Engineer: The target is the 2,3-diphosphoglycerate-dependent phosphoglycerate mutase from Betaproteobacteria.

Target sequence: MKLIFLRHGESEYNLLGRCNADPVVAVPLTPLGRRQAEAAAGRLRDLPIRRMYVSRLQRAQETAAIVNASHGARIHVDTRLDDRNTGFEGLQVKDYLRAMRGAPDPYGWKAPTGESYREMVARAHAFLEDLSRLDEPAVLVVTHHEVLQAVAGHFQGLSLTQMWQVWVGNGEILEFGSG

Starting minibinder: MTEEEIIERLSDKAESLSDEEKKLFKKFSKILYKGIMEYLESGDELDVDLEDLDNEEINVLFSALKNLVSLLISEGILTDDQAIDVYFDIKAKF

In silico complex, binder last:
């Protein structure tokens, strides 16, 4: 089974450097983000994708819809694919990162209303365990940067520190096989 | 180790990149090396002057960062804890 992971296209909050994990807050793709999703759609056009898993967040939903225009796949929303709740909703990512860096255990630290990096990795890995049980020729997963760090860590056997160092660009595709 | 020595040793890591990406890789390696050396000297937050970068440029930047940090750790110039600080400070710019 071919597992295909896609980071959503650029969103308005990527340009503004703001945190968003609340699905009620409208954060659409930028024009560049739509072009990135269209490019991904072109690369995935000929794959036998009949099932997609997508985060609740608008930027992932819009990206998945663009790719799905040429597939007609069944879309499943799974909250384990949502971006990490930093507890800094609407605030600057740089301020969140500075707070996280200052903690004795950055990967276990969380703001009062947020989740830690370690907690997000755990839910991402739980999703991958369920995904591994599917009997499909190919599956597409549309999600976020940090979730994709956890995906890479799962398939490549990375530590949390090594996961944190992974960079996945907007509209970038990672492929893994499930044996 | 001099900037020139670092850049030369990093050039092997860029072999698979296009000519255009190799220029960016070299440019970013120099900027990052200078910023990391200033961070090590002062102990202050790493501060590098990076223009607004597109997605491709950011990918090359992080490729350069990964290889540079790995080299500096292997040479005993940068500790694992300092590498964590470097990554947080660079990520905060994007």

None of these binders has been made or tested, so structures and outcomes alike are predictions.

What does I84F in the binder do to target engagement?

Analyst: Probably very little, so the starting design remains the running best. I84, on the binder's fourth helix, only grazes the target's Y107 and T161. The larger phenylalanine rests against the target's P106, Y107 and W164, but the binder's F88 loses its own contact with P106. The two rings may be competing for one patch, with gain and loss cancelling.

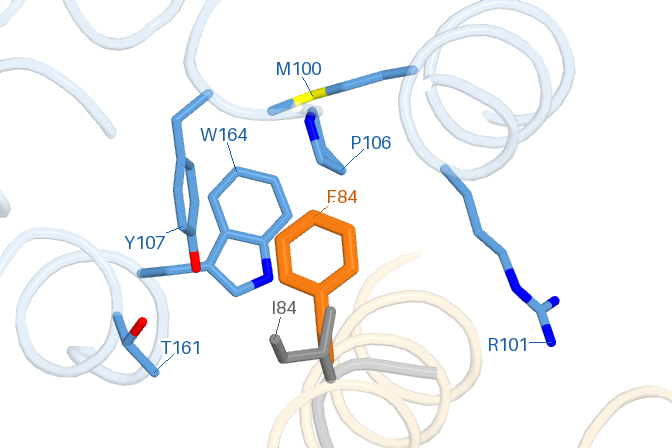
I84F near target residues P106, Y107 and W164, with the old side chain in gray, the new one in orange and the target's residues in blue. These views use one predicted model apiece and draw its polar contacts as dashes; the description keeps to bonds found in a majority of the models.

Engineer: Does Y87L outperform the running best in binding the target?

Analyst: No, it is predicted to underperform, and Y87 stays. This fourth-helix tyrosine lies against the target's Q165. With leucine there is no reliable bound structure, so its contacts are unknown. A flat ring plausibly covers the glutamine better than a shorter, branched side chain.

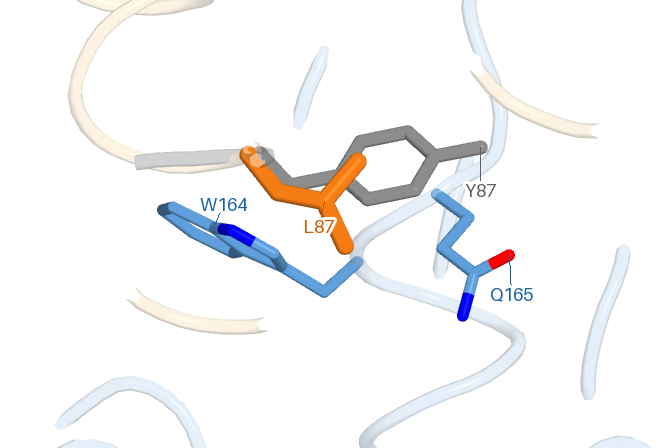
Y87L beside the target's W164 and Q165.

Engineer: Would I58F leave binding unaffected?

Analyst: No, predicted binding drops, and the change is discarded. I58, on the binder's third helix, sits against the target's W167, whereas the phenylalanine variant cannot be placed with confidence. Both side chains are hydrophobic, which points to the ring's size or shape as the trouble.

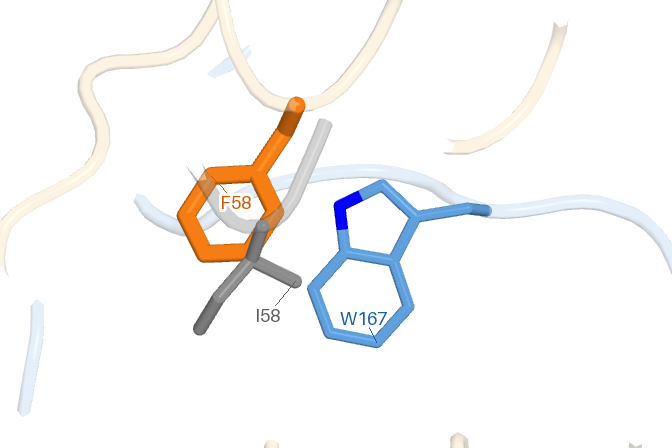
I58F beside the target's W167.

Engineer: Does I58V sacrifice binding strength?

Analyst: No, computed strength is preserved, though without a gain the running best keeps isoleucine. Valine is one carbon smaller and still reaches the target's W167. The position seems to tolerate trimming better than enlargement.

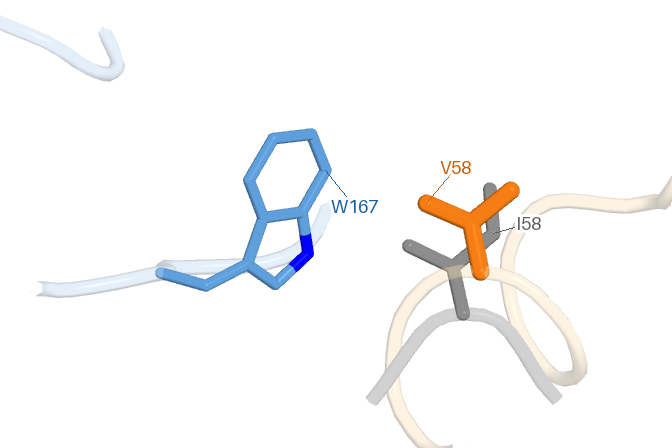
I58V next to the target's W167.

Engineer: What consequence do you expect from A92V?

Analyst: Probably no change in engagement, so A92 stays. Alanine and valine at this fourth-helix position both touch the target's K94. Elsewhere, the binder's N59 picks up a hydrogen bond to the target's E172, without apparent benefit.

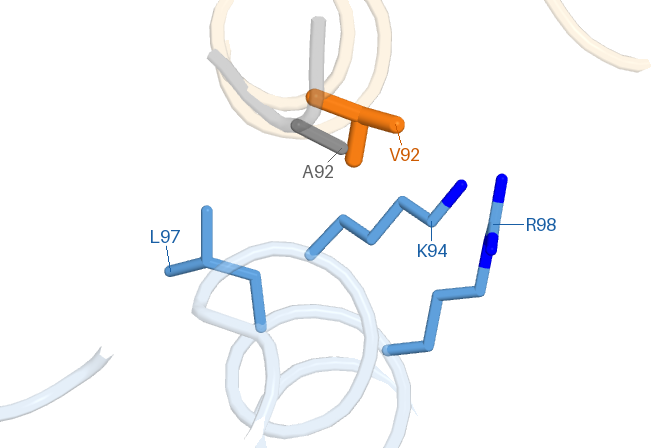
A92V with the target's K94, L97 and R98.

Engineer: Is it fair to say that F88T outperforms the running best?

Analyst: Yes, it is predicted to bind better and becomes the running best. On the fourth helix, F88 spreads over the target's L97, M100, R101, P106 and W164. Threonine keeps L97, R101 and W164 and adds a hydrogen bond to W164. The binder's D89 also settles against the target's R101, while the binder's N59 loses its hydrogen bond to the target's W167. Tryptophan has a polar NH on its otherwise greasy rings, so a small side chain with a hydroxyl may suit this spot better than bulk does.

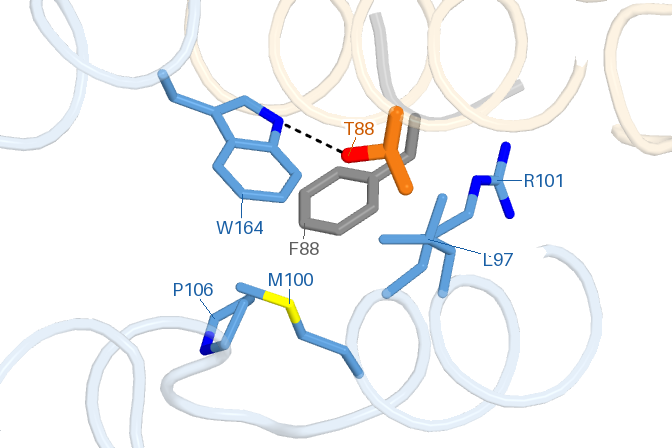
F88T among the target's L97, M100, R101, P106 and W164.

Engineer: Is it true that A92L would leave binding as it is?

Analyst: No, modelled binding falls sharply, and alanine is retained. A92 sits against the target's K94, but leucine leaves no trustworthy arrangement of the complex. Given that valine is tolerated in the starting design, there may be room here for only a little extra bulk.

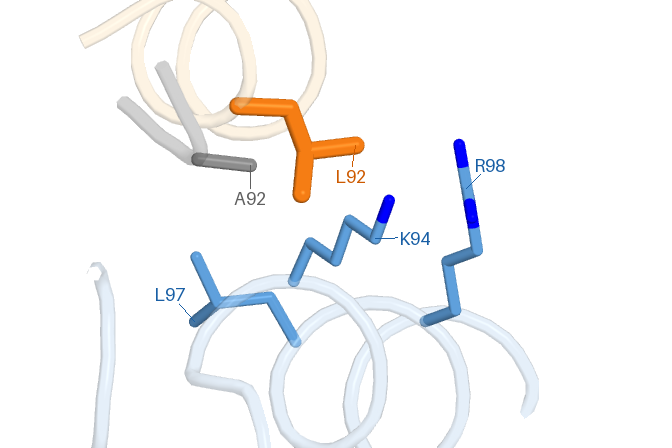
A92L with the target's K94, L97 and R98.

Engineer: Does F62E cost any binding strength?

Analyst: Yes, a great deal is predicted to be lost, so the change is dropped. F62 lies on the third helix and joins I58 against the target's W167. The glutamate variant has no dependable placement. It likely gives up a favorable contact between aromatic rings and puts a charge against a mostly nonpolar surface.

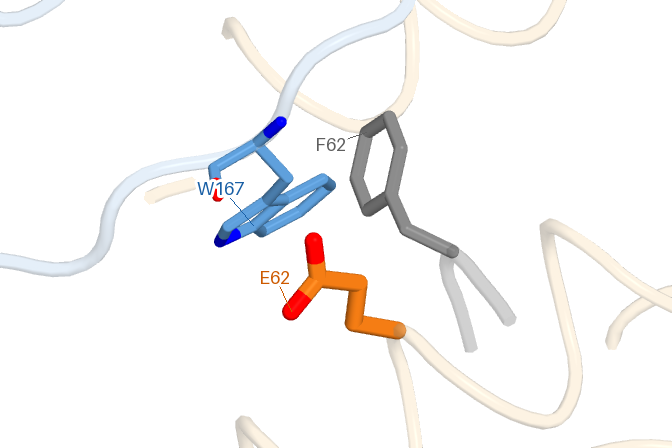
F62E beside the target's W167.

Engineer: What is the forecast for Y87F?

Analyst: Probably stronger engagement, and it joins F88T in the running best. The change removes only the tyrosine's hydroxyl, and the ring rests on the target's Q165 before and after, so the contacts do not explain the gain. Perhaps the hydroxyl is partly shielded from water without finding a partner.

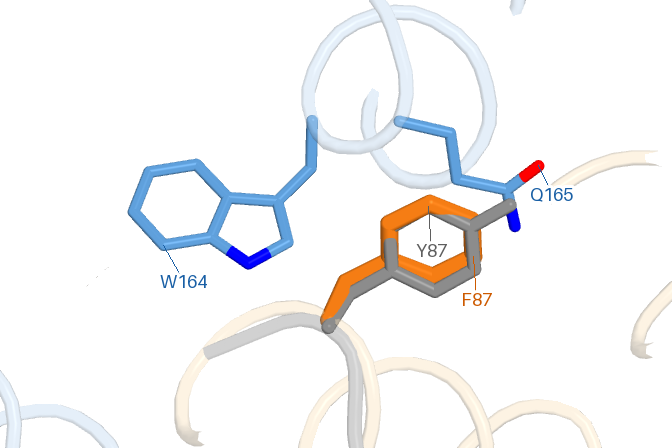
Y87F beside the target's W164 and Q165.

Engineer: Does the F62Y variant bind better than the running best?

Analyst: Yes, according to the prediction, and it is carried forward. Tyrosine preserves the ring contact with the target's W167. Over on the fourth helix, the binder's K91 gains a contact with the target's L97 and a salt bridge to its E146. The new hydroxyl has no evident partner, so the benefit may come from a small shift in how the binder sits.

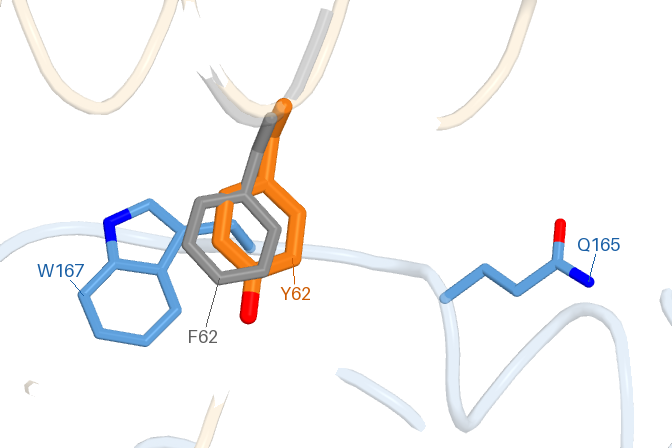
F62Y with the target's Q165 and W167.

Engineer: Would binding be indifferent to Y39R?

Analyst: No, it is expected to drop steeply, and Y39 stays. This second-helix tyrosine only brushes the target's R101, but arginine brings a second positive charge close to it. The binder's E45 gains a salt bridge to R101, while its D89 no longer nestles against that residue and its T88 loses nonpolar contact with the target's W164. Repulsion at the edge appears to disturb the center of the interface.

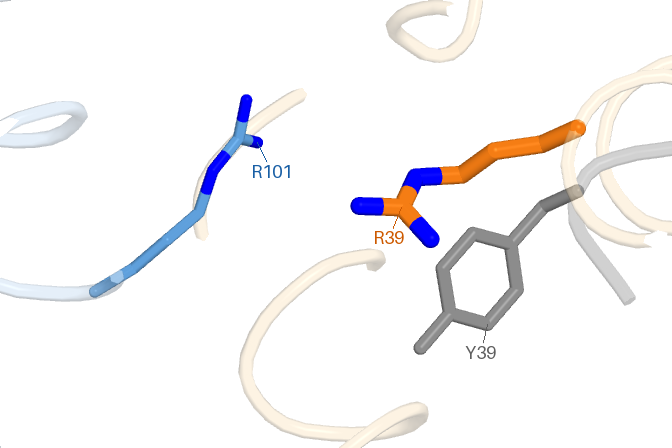
Y39R near the target's R101.

Engineer: Is strength sacrificed by F87Y?

Analyst: Yes, predicted strength declines, so F87 is kept. Either ring lies against the target's Q165, and again the contacts do not separate them. This step reverses Y87F and shows that the preference for phenylalanine holds with Y62 in the binder.

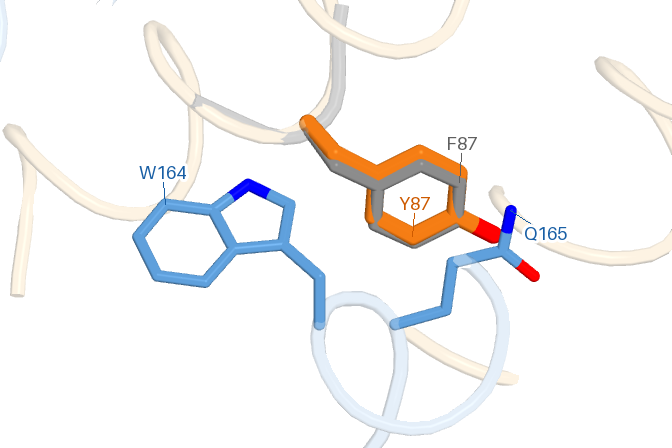
F87Y beside the target's W164 and Q165.

Engineer: How should A92E affect engagement?

Analyst: It probably becomes much weaker, and A92 remains. Alanine's neighbor is the target's K94, which could in principle pair with glutamate, yet no credible bound structure emerges. Together with leucine, this suggests that longer side chains fit poorly here, even with a complementary charge.

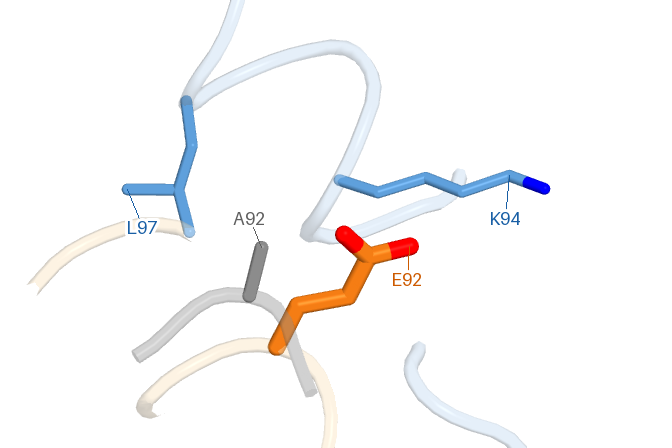
A92E with the target's K94 and L97.

Engineer: Does I84F outperform the running best as it now stands?

Analyst: Yes, computed binding improves, and the change is adopted. Here the binder's I84 rests on the target's Y107 alone, whereas F84 reaches M100, R101, P106, Y107 and W164. The same change is neutral in the first step, with F88 one helical turn away in the binder. A reasonable inference is that F88T frees the surface around the target's M100 and P106 for another ring, although binder positions 62 and 87 also differ now.

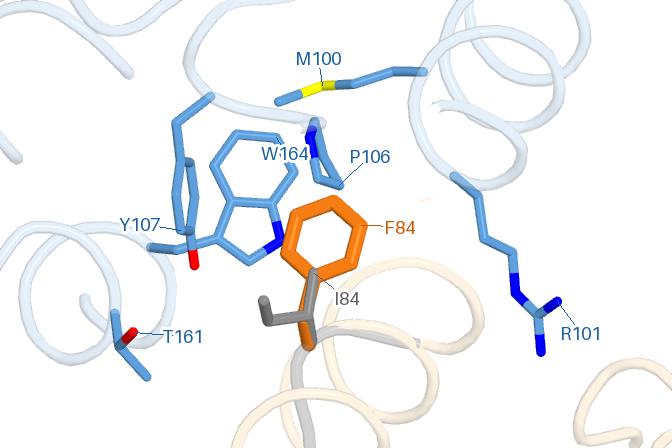
I84F among the target's M100, R101, P106, Y107 and W164.

Engineer: Would D89E leave binding unchanged?

Analyst: No, it is predicted to weaken, so D89 stays. This fourth-helix aspartate both lies against the target's R101 and forms a salt bridge with it. Glutamate keeps the bridge but loses the close fit, suggesting that length matters as well as charge.

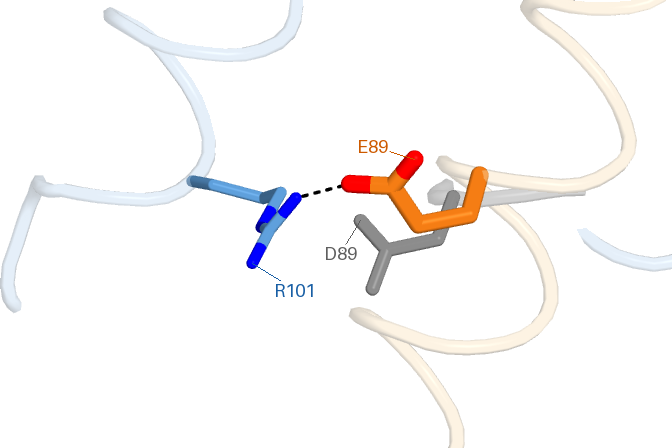
D89E beside the target's R101.

Engineer: Does S70N give up any binding strength?

Analyst: No, modelled strength holds, and the running best stays as it is. Neither serine nor asparagine at this third-helix position makes a consistent contact with the target, which fits a neutral exchange of small polar residues.

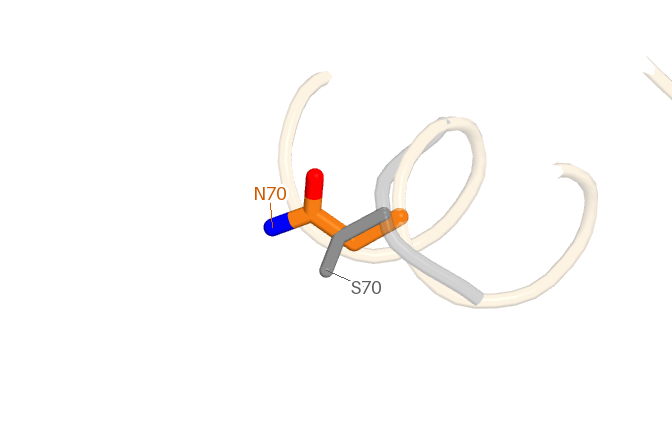
S70N on the binder, with no target residue near enough to be drawn.

Engineer: What would T88I mean for target engagement?

Analyst: Probably far weaker engagement, so T88 is retained. Threonine touches the target's L97 and hydrogen-bonds to its W164. Isoleucine contacts L97, R101 and W164, but its side chain cannot make that bond. The binder's N55 and N59 also lose their contacts with the target's E172. Since both phenylalanine and isoleucine fare worse than threonine, small size, the hydroxyl or both seem to matter more than added nonpolar contact.

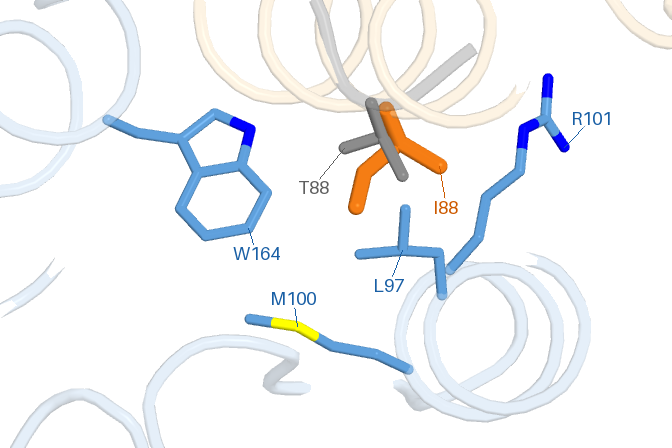
T88I among the target's L97, M100, R101 and W164.

Engineer: Does D44G beat the running best?

Analyst: No, predicted performance is on par, and it is not carried forward. D44, in a binder loop, makes only glancing contact with the target's R101. With glycine, the backbone hydrogen-bonds to that arginine. The new bond may simply offset the loss of a nearby negative charge.

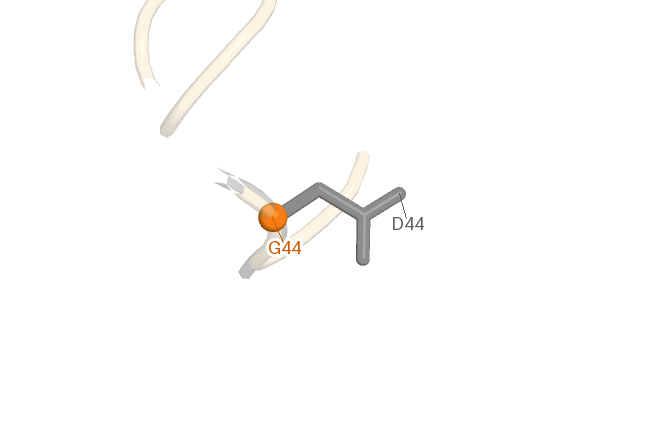
D44G on the binder, with no target residue drawn.

Engineer: Which design comes out best overall?

Analyst: The one carrying F62Y/I84F/Y87F/F88T. It is predicted to bind far better than the starting design, and its interface is modelled with confidence.

Final sequence: MTEEEIIERLSDKAESLSDEEKKLFKKFSKILYKGIMEYLESGDELDVDLEDLDNEEINVLYSALKNLVSLLISEGILTDDQAFDVFTDIKAKF

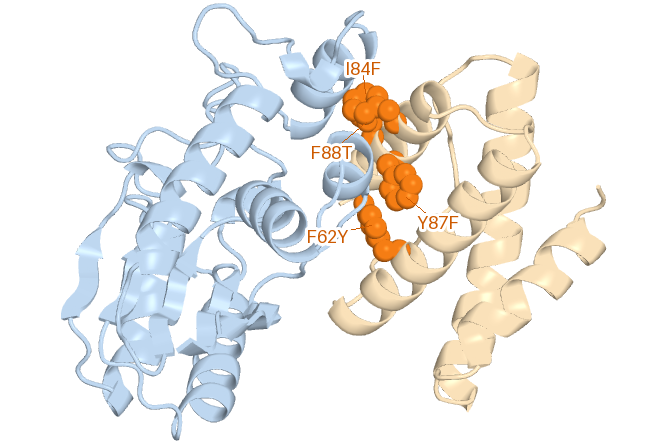
The whole final complex, with the target in pale blue, the binder in pale orange and the side chains of F62Y/I84F/Y87F/F88T as orange spheres.

Engineer: What does this target want from a binder?

Analyst: The predictions favor an interface carried by the binder's third and fourth helices. On the fourth, they favor phenylalanine at 84 over the target's M100, R101, P106, Y107 and W164, alongside a small threonine at 88 that hydrogen-bonds to W164. Binder position 87 does best with a ring lacking a hydroxyl against the target's Q165, and position 92 with a small side chain against the target's K94.

On the third helix, they favor a compact, branched hydrophobic residue at 58 and an aromatic one at 62, preferably tyrosine, both against the target's W167. The binder's N55 and N59 add hydrogen bonds to the target's N170 backbone and E172, respectively.

Complementary charges surround these contacts in the model: the binder's D85 and D89 pair with the target's R101, its E45 with the target's R98, and its K91 with the target's E146. Of these, only position 89 is varied, and the shorter aspartate is preferred.

The predictions argue most strongly against arginine at binder position 39 near the target's R101, glutamate at 62, isoleucine at 88, and leucine or glutamate at 92. They also disfavor a bulky ring at 58 and replacing the ring at 87 with leucine.